Engineer: A phenylalanine juts from a helix at this site on our target, a dUTP diphosphatase from Clostridiaceae.

The target sequence is: MKIRIKYFDGAVRLKKIAKGNWIDVYSNKDVFVKEGERAMIPLGFALELPAGWEAHLAPRSSTFKTWGIIQTNSVGVVDDTYIGDEDQWHMPVYCLQSKDEDSSEGKGTWVRKGDKIGQFRIMEVMPSIEFEEVESFGNANRGGFGTTGKN

The starting design, a 90-residue minibinder, is: GEERRKKRRKIVRAMLEFFREYLGIEMSPEEMEEQVAGNEEMVLVIIQKMHKHGQTEAIKIILSDPEFKSLLISTAIEKGNIEAFNIIMQ

In silico complex, binder last:
Amino acid sequence: MKIRIKYFDGAVRLKKIAKGNWIDVYSNKDVFVKEGERAMIPLGFALELPAGWEAHLAPRSSTFKTWGIIQTNSVGVVDDTYIGDEDQWHMPVYCLQSKDEDSSEGKGTWVRKGDKIGQFRIMEVMPSIEFEEVESFGNANRGGFGTTGKN
Amino acid sequence: GEERRKKRRKIVRAMLEFFREYLGIEMSPEEMEEQVAGNEEMVLVIIQKMHKHGQTEAIKIILSDPEFKSLLISTAIEKGNIEAFNIIMQ
């Protein structure tokens, strides 16, 4: 699949690694996030998602450890209408734990340009679904979670 | 199984309610689970914030699963988080 991408000035170029399902994203600006406050971290690119595809943006496993930030819920999903030349992706964040207590900006955390703060994957949008209510599937039970192989 | 899923949902709900009421953050249950999964350090910080806001019932809910409580204690010791350790052990 080929997807058109537009980079803003100085952005780290994205790369899909053959092994992973997720693509790392990087801050395109130095942003100080005060403890207890929100910010929108620019990611330095716009992406022309194909029709019927969406993207899921998430933090990396190290994001909280490194910056003390969490992703806020305005939207973790980027749909196929956010495809304009100036529709730069942002990661919405909240500083839960300061990592830079002695900065001239006060207590908070610096997210620097080039910091690998998040990741995304693309997936096809959910198809139209109609539920059919049944009393039984007729299938054998798999078993419980992580024990004897039962559901 | 089902009982463990009920406990997890209760813990996630307690964190979501705290985030909404005291931090002004709306989050779906799925977003909360994704962010706290494997992030016991984050849960320790959430407990510290809950304690600061007098939310002792929310803390009790998080600590209601003995296995999770033990994991949080181990993490607090490993990371030297004395504040969280003291809150958990009171």

How do they meet?

Analyst: That residue, target Phe64, lies against binder Met42 and Val45. Binder Phe19, Leu23 and Ile25 cover a patch formed by target Ile70, Thr72 and Tyr94, while binder Gln35 and Lys49 hydrogen-bond to the target backbone. All structures and binding effects here are model predictions, and experiments might show otherwise.

Engineer: Each step changes the binder and is compared with the parent, the best design so far. What about glutamate 31 to valine with glutamate 34 to proline? Both are in helix 2, where Glu31 touches target Asn73 and Glu34 has no lasting contact.

Analyst: Predicted binding is improved, and this becomes the parent. Val31 meets target Ser74 and Val75, and binder Ser28 gains a hydrogen bond to the Ser74 backbone. A compact nonpolar group may suit that loop, though Pro34, without touching the target, could contribute.

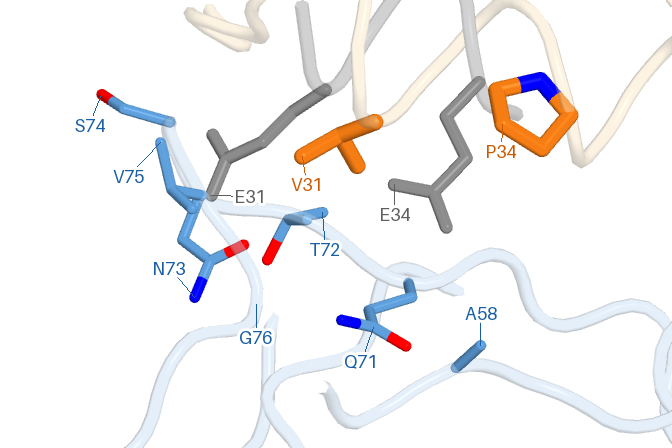
Glutamate 31 to valine and glutamate 34 to proline near target Asn73, Ser74 and Val75, with old side chains gray, new ones orange and target residues blue. These views use one predicted model apiece and draw its polar contacts as dashes; some don't hold up in repeat predictions, and the text doesn't count them.

Engineer: And serine 28 to glutamate with glutamine 35 to glutamate? Loop residue Ser28 bonds to target Ser74, while Gln35 in helix 2 touches target Pro59 and bonds to the Gln71 backbone.

Analyst: The pair is predicted to weaken binding greatly. Glu28 moves to target Asn73, and binder Glu35 only grazes Pro59. Both hydrogen bonds disappear, perhaps because glutamate lacks the side-chain donors of serine and glutamine.

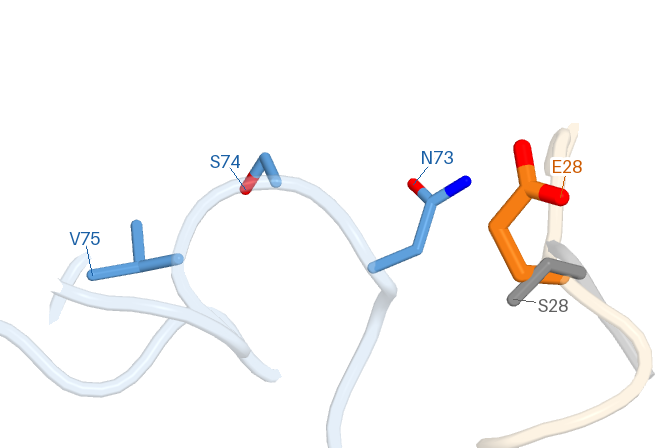
Serine 28 to glutamate beside target Asn73, Ser74 and Val75.

Engineer: Take glutamate 26 to glutamine, serine 28 to tyrosine and glutamate 41 to tryptophan. Ser28 holds target Ser74, loop residue Glu26 brushes target Asn73, and Glu41 in helix 3 skims target Phe64 and Lys65.

Analyst: Predicted binding is much weaker. Gln26 makes no lasting contact, Trp41 leans on Phe64, and Tyr28 touches Ser74 without the hydrogen bond. Added aromatic bulk apparently cannot offset the polar groups lost.

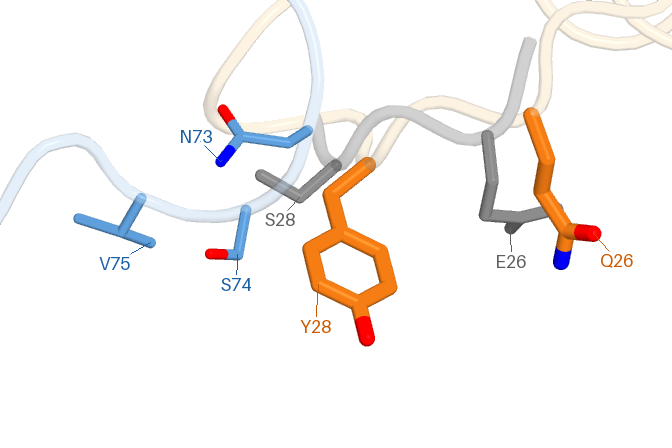
Serine 28 to tyrosine and glutamate 26 to glutamine near target Asn73 and Ser74.

Engineer: What of glutamate 2 to arginine, asparagine 39 to leucine and methionine 42 to alanine? Glu2 has no regular target contact, loop residue Asn39 grazes target Ser61 and Phe64, and Met42 in helix 3 spans target Phe64 and Ile70.

Analyst: These are predicted to be very harmful, and the binder cannot be placed reliably. Removing methionine's long nonpolar chain is the likeliest cause, though it is not isolated.

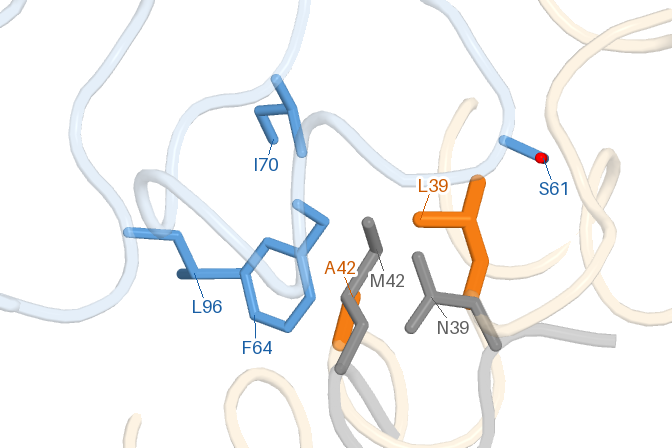
Methionine 42 to alanine and asparagine 39 to leucine by target Ser61, Phe64 and Ile70.

Engineer: How about methionine 27 to leucine with valine 31 to leucine? Loop residue Met27 touches target Ile70 and Thr72, and Val31 meets target Ser74 and Val75.

Analyst: Predicted binding is reduced. Leu27 keeps only Thr72, Leu31 shifts to target Gln71, Thr72 and Asn73, and binder Ser28 loses Ser74. The larger residue at 31 may disturb the fit along this loop.

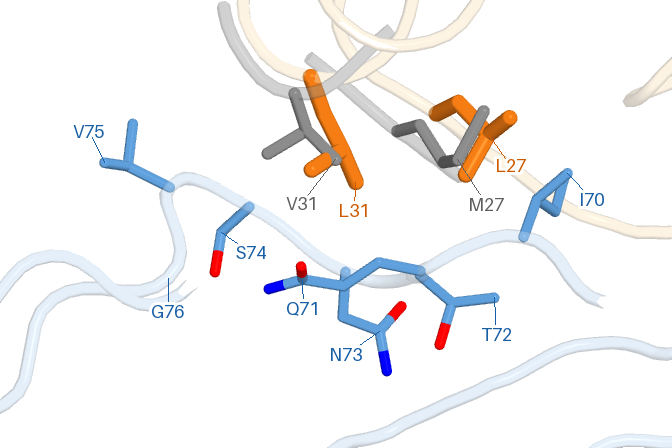
Valine 31 to leucine and methionine 27 to leucine along target Ile70 through Val75.

Engineer: Consider serine 28 to tyrosine with asparagine 39 to tyrosine. Ser28 bonds to target Ser74, and Asn39 lightly touches target Ser61 and Phe64.

Analyst: Binding is predicted to be far weaker. The binder shifts, with Tyr28 on target Asn73 and Tyr39 lacking a stable partner. New backbone hydrogen bonds form, but binder Gln35 loses its hold, suggesting the rings do not fit the original arrangement.

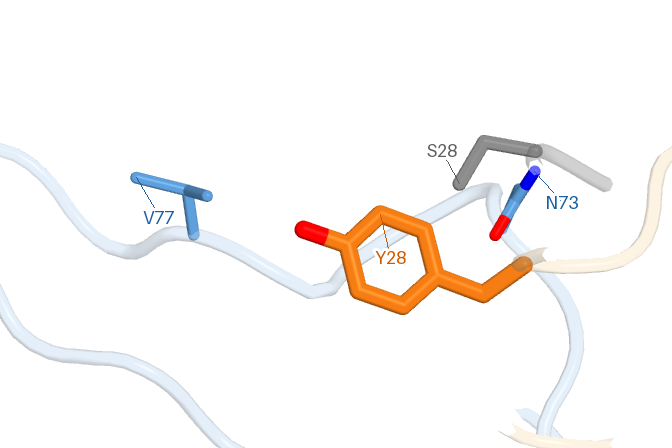
Serine 28 to tyrosine near target Asn73 and Val77, with the binders overlaid.

Engineer: Suppose phenylalanine 19, leucine 23 and isoleucine 25 all go to glutamate. In helix 1, Phe19 touches target Ile70 and Leu23 touches target Tyr94; Ile25, in the following loop, meets target Thr72 and Tyr94.

Analyst: That is predicted to be severely harmful, leaving no dependable binding arrangement. Burying carboxylates against this largely nonpolar patch probably costs too much, since they must shed water.

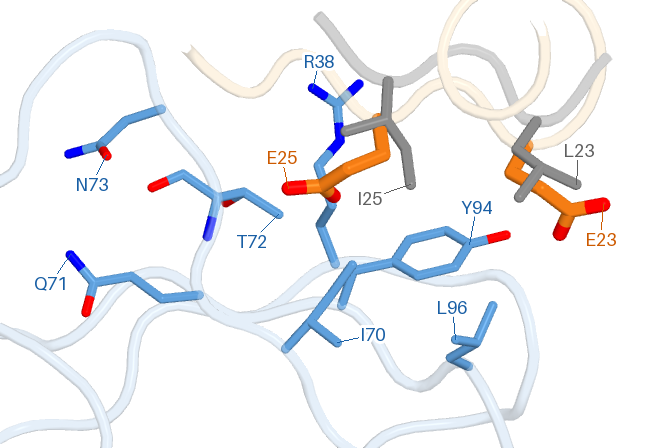
Isoleucine 25 to glutamate and leucine 23 to glutamate, overlaid on the parent near target Thr72 and Tyr94.

Engineer: And isoleucine 25 to phenylalanine with valine 45 to alanine? Ile25 sits on target Thr72 and Tyr94, and Val45 in helix 3 on target Phe64, Leu96 and Gln97.

Analyst: Here predicted binding is weaker. Phe25 additionally reaches target Arg38, but Ala45 retains only Leu96. Lost packing at 45 or crowding at 25 could be responsible.

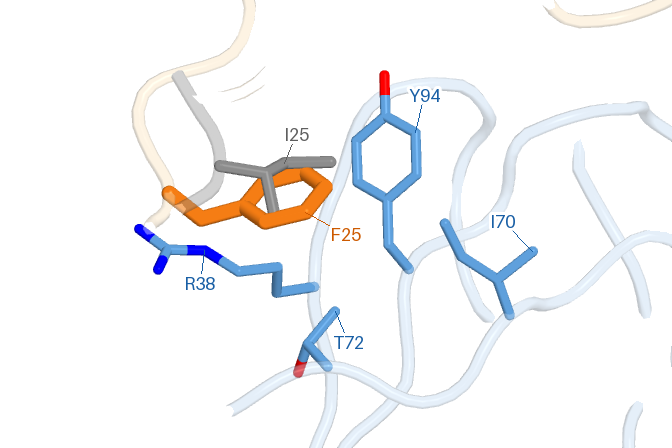
Isoleucine 25 to phenylalanine among target Arg38, Thr72 and Tyr94.

Engineer: What about glutamate 26 to proline, methionine 27 to leucine and lysine 79 to glutamate? Glu26 grazes target Asn73, Met27 touches target Ile70 and Thr72, and Lys79 in helix 5 lies near target Lys65.

Analyst: They are predicted to strengthen binding, giving a new parent. Glu79 forms a salt bridge with Lys65, plausibly turning repulsion into attraction. Pro26 brushes target Arg38 and may stiffen the loop, while Leu27 keeps Thr72. Binder Phe19 gains target Leu96 and binder Gly24 bonds to Arg38, although Ser28 lets go of target Ser74. No single replacement can take the credit.

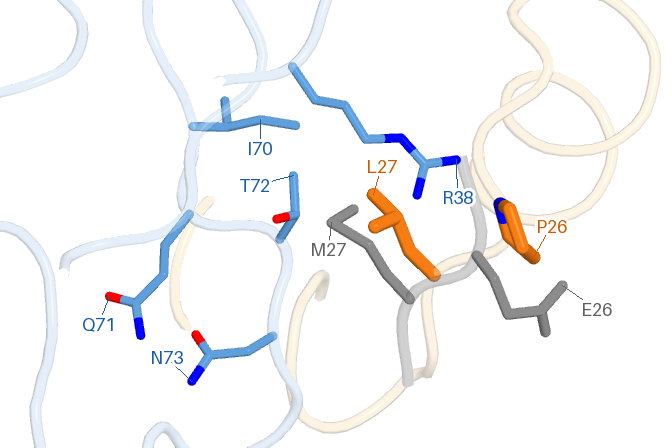
Methionine 27 to leucine and glutamate 26 to proline near target Arg38, Ile70 and Thr72.

Engineer: Then proline 26 to lysine with glutamine 35 to asparagine? Pro26 skims target Arg38, and Gln35 touches target Pro59 and Ile70 while bonding to the Gln71 backbone.

Analyst: Predicted binding is sharply reduced. The binder shifts, Lys26 merely grazes Arg38, and Asn35 holds nothing steadily. Its amide, one carbon shorter, probably falls short of the backbone; lysine beside arginine may also hurt.

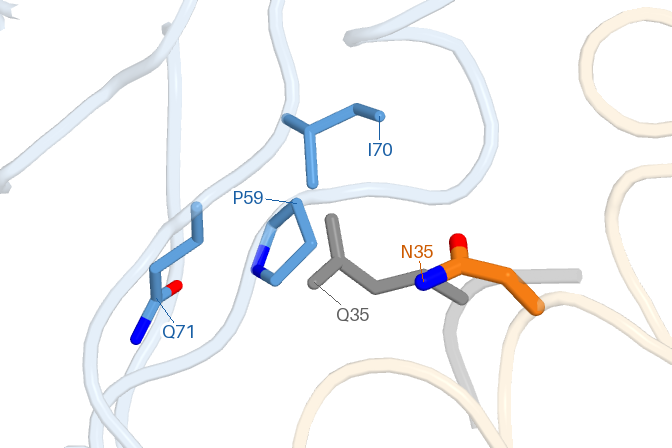
Glutamine 35 to asparagine by target Pro59, Ile70 and Gln71.

Engineer: How does isoleucine 25 to threonine fare with glutamate 30 to aspartate? Ile25 now contacts target Arg38 and Tyr94, whereas Glu30 in helix 2 has no regular partner.

Analyst: The combination is predicted to be very harmful, and the binder's position becomes uncertain. A hydroxyl may be unwelcome against the tyrosine ring, though aspartate could also destabilize helix 2.

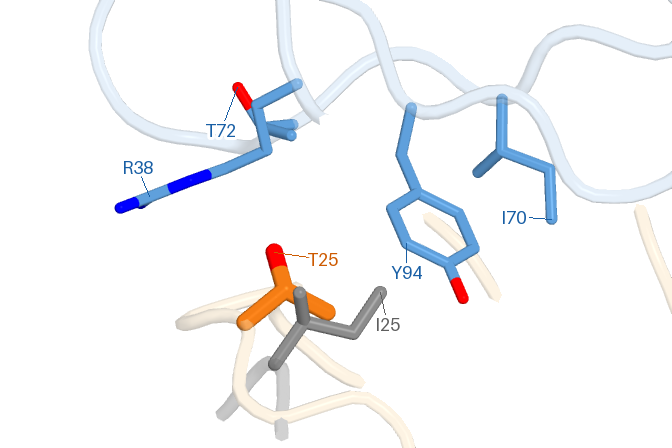
Isoleucine 25 to threonine near target Arg38, Thr72 and Tyr94.

Engineer: Take glutamate 41 to valine and valine 45 to leucine. Glu41 now pairs with target Lys99, and Val45 rests against target Phe64, Leu96 and Gln97.

Analyst: They are predicted to weaken binding substantially. Val41 loses the salt bridge and only brushes Phe64 and Gln97. Leu45 keeps the same neighbors, but binder Lys49 loses its bonds to target Glu35 and Leu96, perhaps because the extra bulk displaces helix 3.

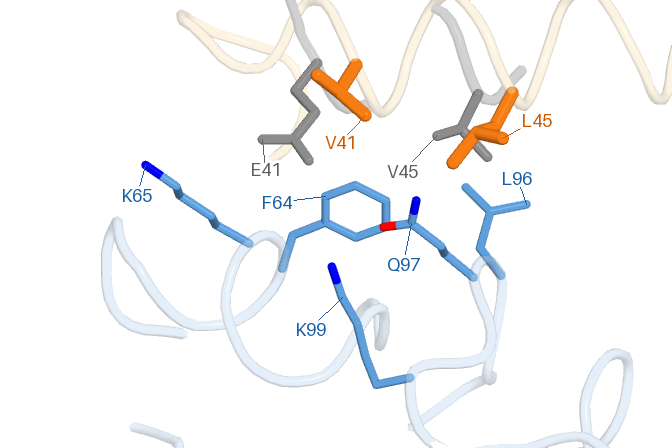
Valine 45 to leucine and glutamate 41 to valine near target Phe64, Leu96, Gln97 and Lys99.

Engineer: And isoleucine 25 to valine with methionine 32 to leucine? Ile25 touches target Arg38 and Tyr94; Met32 in helix 2 has no lasting target contact.

Analyst: Predicted binding is stronger, so this is now the parent. Val25 keeps only Tyr94, and Leu32 stays off the interface. The contacts do not explain the gain.

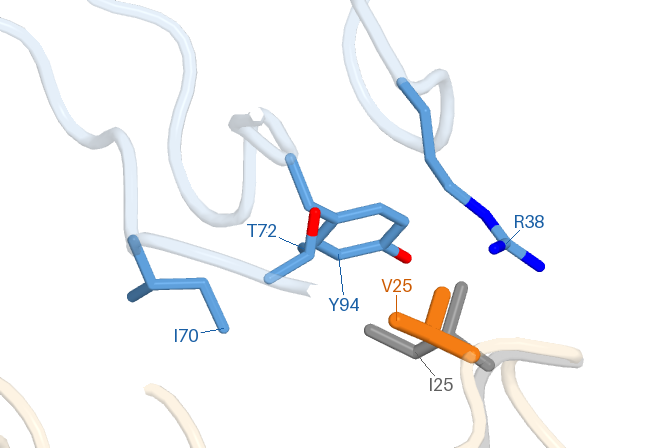
Isoleucine 25 to valine beside target Arg38 and Tyr94.

Engineer: What of phenylalanine 19 to threonine with isoleucine 46 to methionine? Phe19 spans target Ile70 and Leu96, and Ile46 in helix 3 grazes Leu96.

Analyst: Predicted binding is greatly reduced. Met46 settles against Leu96, but Thr19 makes no stable contact, and binder Met42 leaves Ile70. Losing the ring probably hollows out the nonpolar cluster.

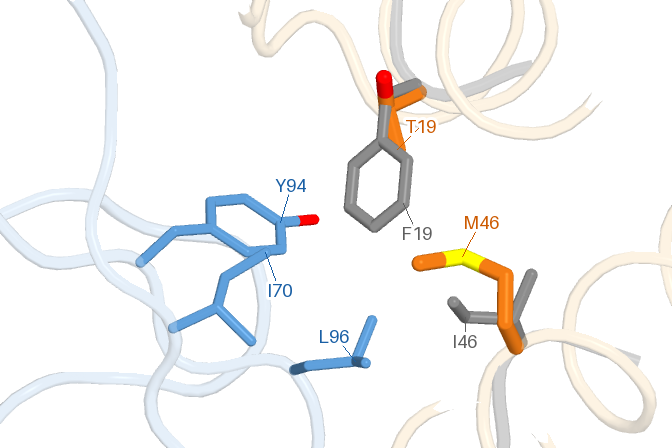
Phenylalanine 19 to threonine and isoleucine 46 to methionine by target Ile70 and Leu96.

Engineer: Suppose isoleucine 46 to methionine comes with lysine 49 to histidine. Both helix 3 residues touch target Leu96, Ile46 only lightly; Lys49 also bonds to its backbone and pairs with target Glu35.

Analyst: This is predicted to be harmful. Met46 meets Leu96 and His49 keeps the backbone bond, but the salt bridge goes. Histidine, shorter and mostly neutral, is probably a poorer partner for glutamate.

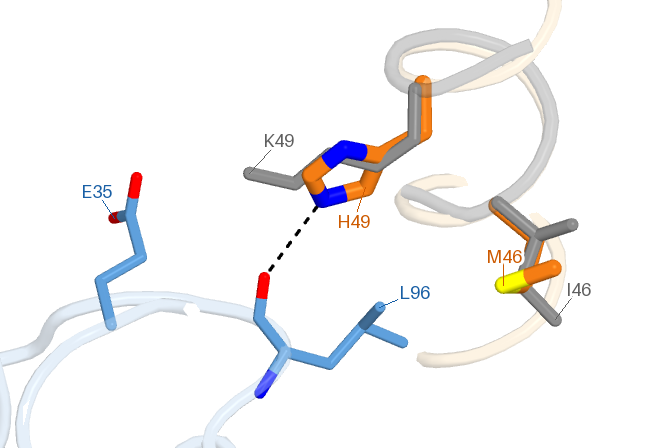
Lysine 49 to histidine and isoleucine 46 to methionine near target Glu35 and Leu96.

Engineer: Consider valine 25 to isoleucine, leucine 27 to serine and lysine 49 to arginine. Val25 touches target Tyr94, Leu27 touches target Thr72, and Lys49 links target Glu35 and Leu96.

Analyst: Predicted binding is far weaker. Arg49 preserves lysine's interactions and Ile25 adds Thr72, but Ser27 and binder Val31 lose Thr72, while binder Phe19 leaves Leu96. Removing leucine's nonpolar bulk is the leading suspect.

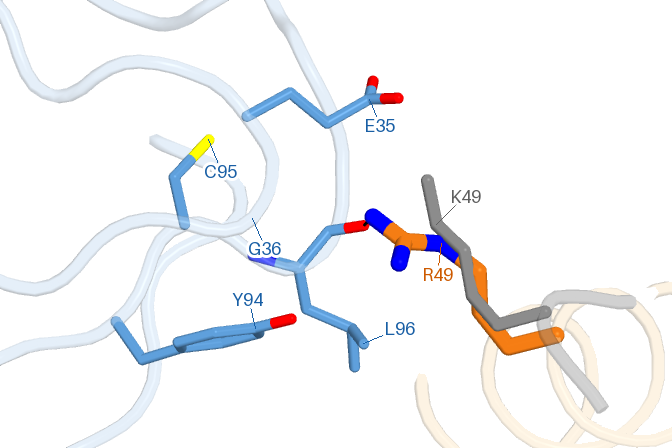
Lysine 49 to arginine beside target Glu35 and Leu96.

Engineer: How about leucine 23 to alanine, valine 25 to phenylalanine and lysine 49 to asparagine? Leu23 and Val25 share target Tyr94, and Lys49 holds target Glu35 and Leu96.

Analyst: Together they are predicted to weaken binding markedly. Ala23 still touches Tyr94 and Phe25 adds target Arg38 and Thr72, but Asn49 only brushes Leu96. The lost salt bridge and backbone bond likely matter, as may the redistributed bulk around Tyr94.

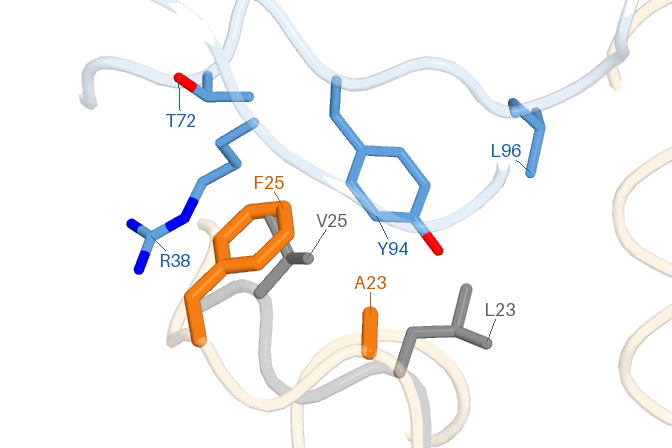
Valine 25 to phenylalanine and leucine 23 to alanine around target Arg38, Thr72 and Tyr94.

Engineer: And phenylalanine 19 to isoleucine with glutamine 35 to methionine? Phe19 covers target Ile70 and Leu96, while Gln35 touches target Pro59 and bonds to the Gln71 backbone.

Analyst: The pair is predicted to be highly harmful. Ile19 has no lasting contact, and Met35 lies against Ile70 without the hydrogen bond. Being nonpolar seems insufficient: isoleucine lacks the ring's reach, and methionine lacks the amide.

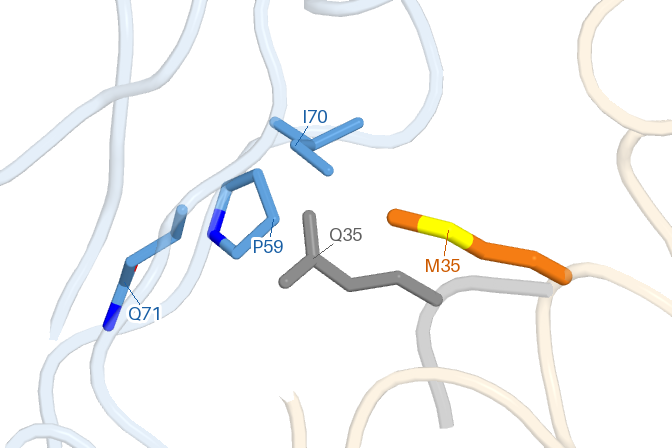
Glutamine 35 to methionine near target Pro59, Ile70 and Gln71.

Engineer: Which design comes out best?

Analyst: The current parent, carrying Val25, Pro26, Leu27, Val31, Leu32, Pro34 and Glu79. Its predicted binding is much stronger than the starting design's, with a confidently modelled interface.

Its sequence is: GEERRKKRRKIVRAMLEFFREYLGVPLSPEVLEPQVAGNEEMVLVIIQKMHKHGQTEAIKIILSDPEFKSLLISTAIEEGNIEAFNIIMQ

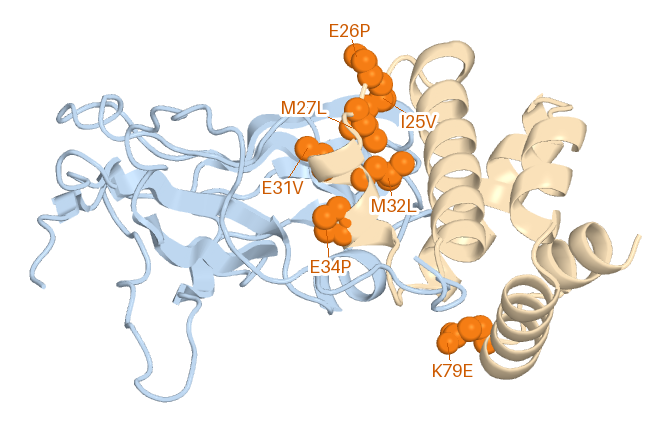
The final complex, with the target pale blue, the binder pale orange and side chains that differ from the start as orange spheres.

Engineer: So what does this target want from a binder?

Analyst: The predictions favor a closely fitted nonpolar center, though replacements came in groups, so individual roles are inferred. Binder Phe19, Met42 and Val45 cover target Phe64, Ile70 and Leu96. Binder Leu23 and Val25 meet target Tyr94, while binder Leu27 and Val31 meet target Thr72.

Around that center, the predictions favor polar groups with suitable reach: binder Gln35 for the target Gln71 backbone, a small Ser28 for the target Ser74 backbone, and a long, positive residue at 49 for target Glu35 and the Leu96 backbone. Acidic binder residues at 41 and 79 complement target Lys65.

They disfavor charged or polar groups in the nonpolar patch, smaller residues at binder positions 19 and 42, extra bulk at 25, 28 and 31, either a larger or a smaller residue at 45, and any loss of the amide's reach at 35.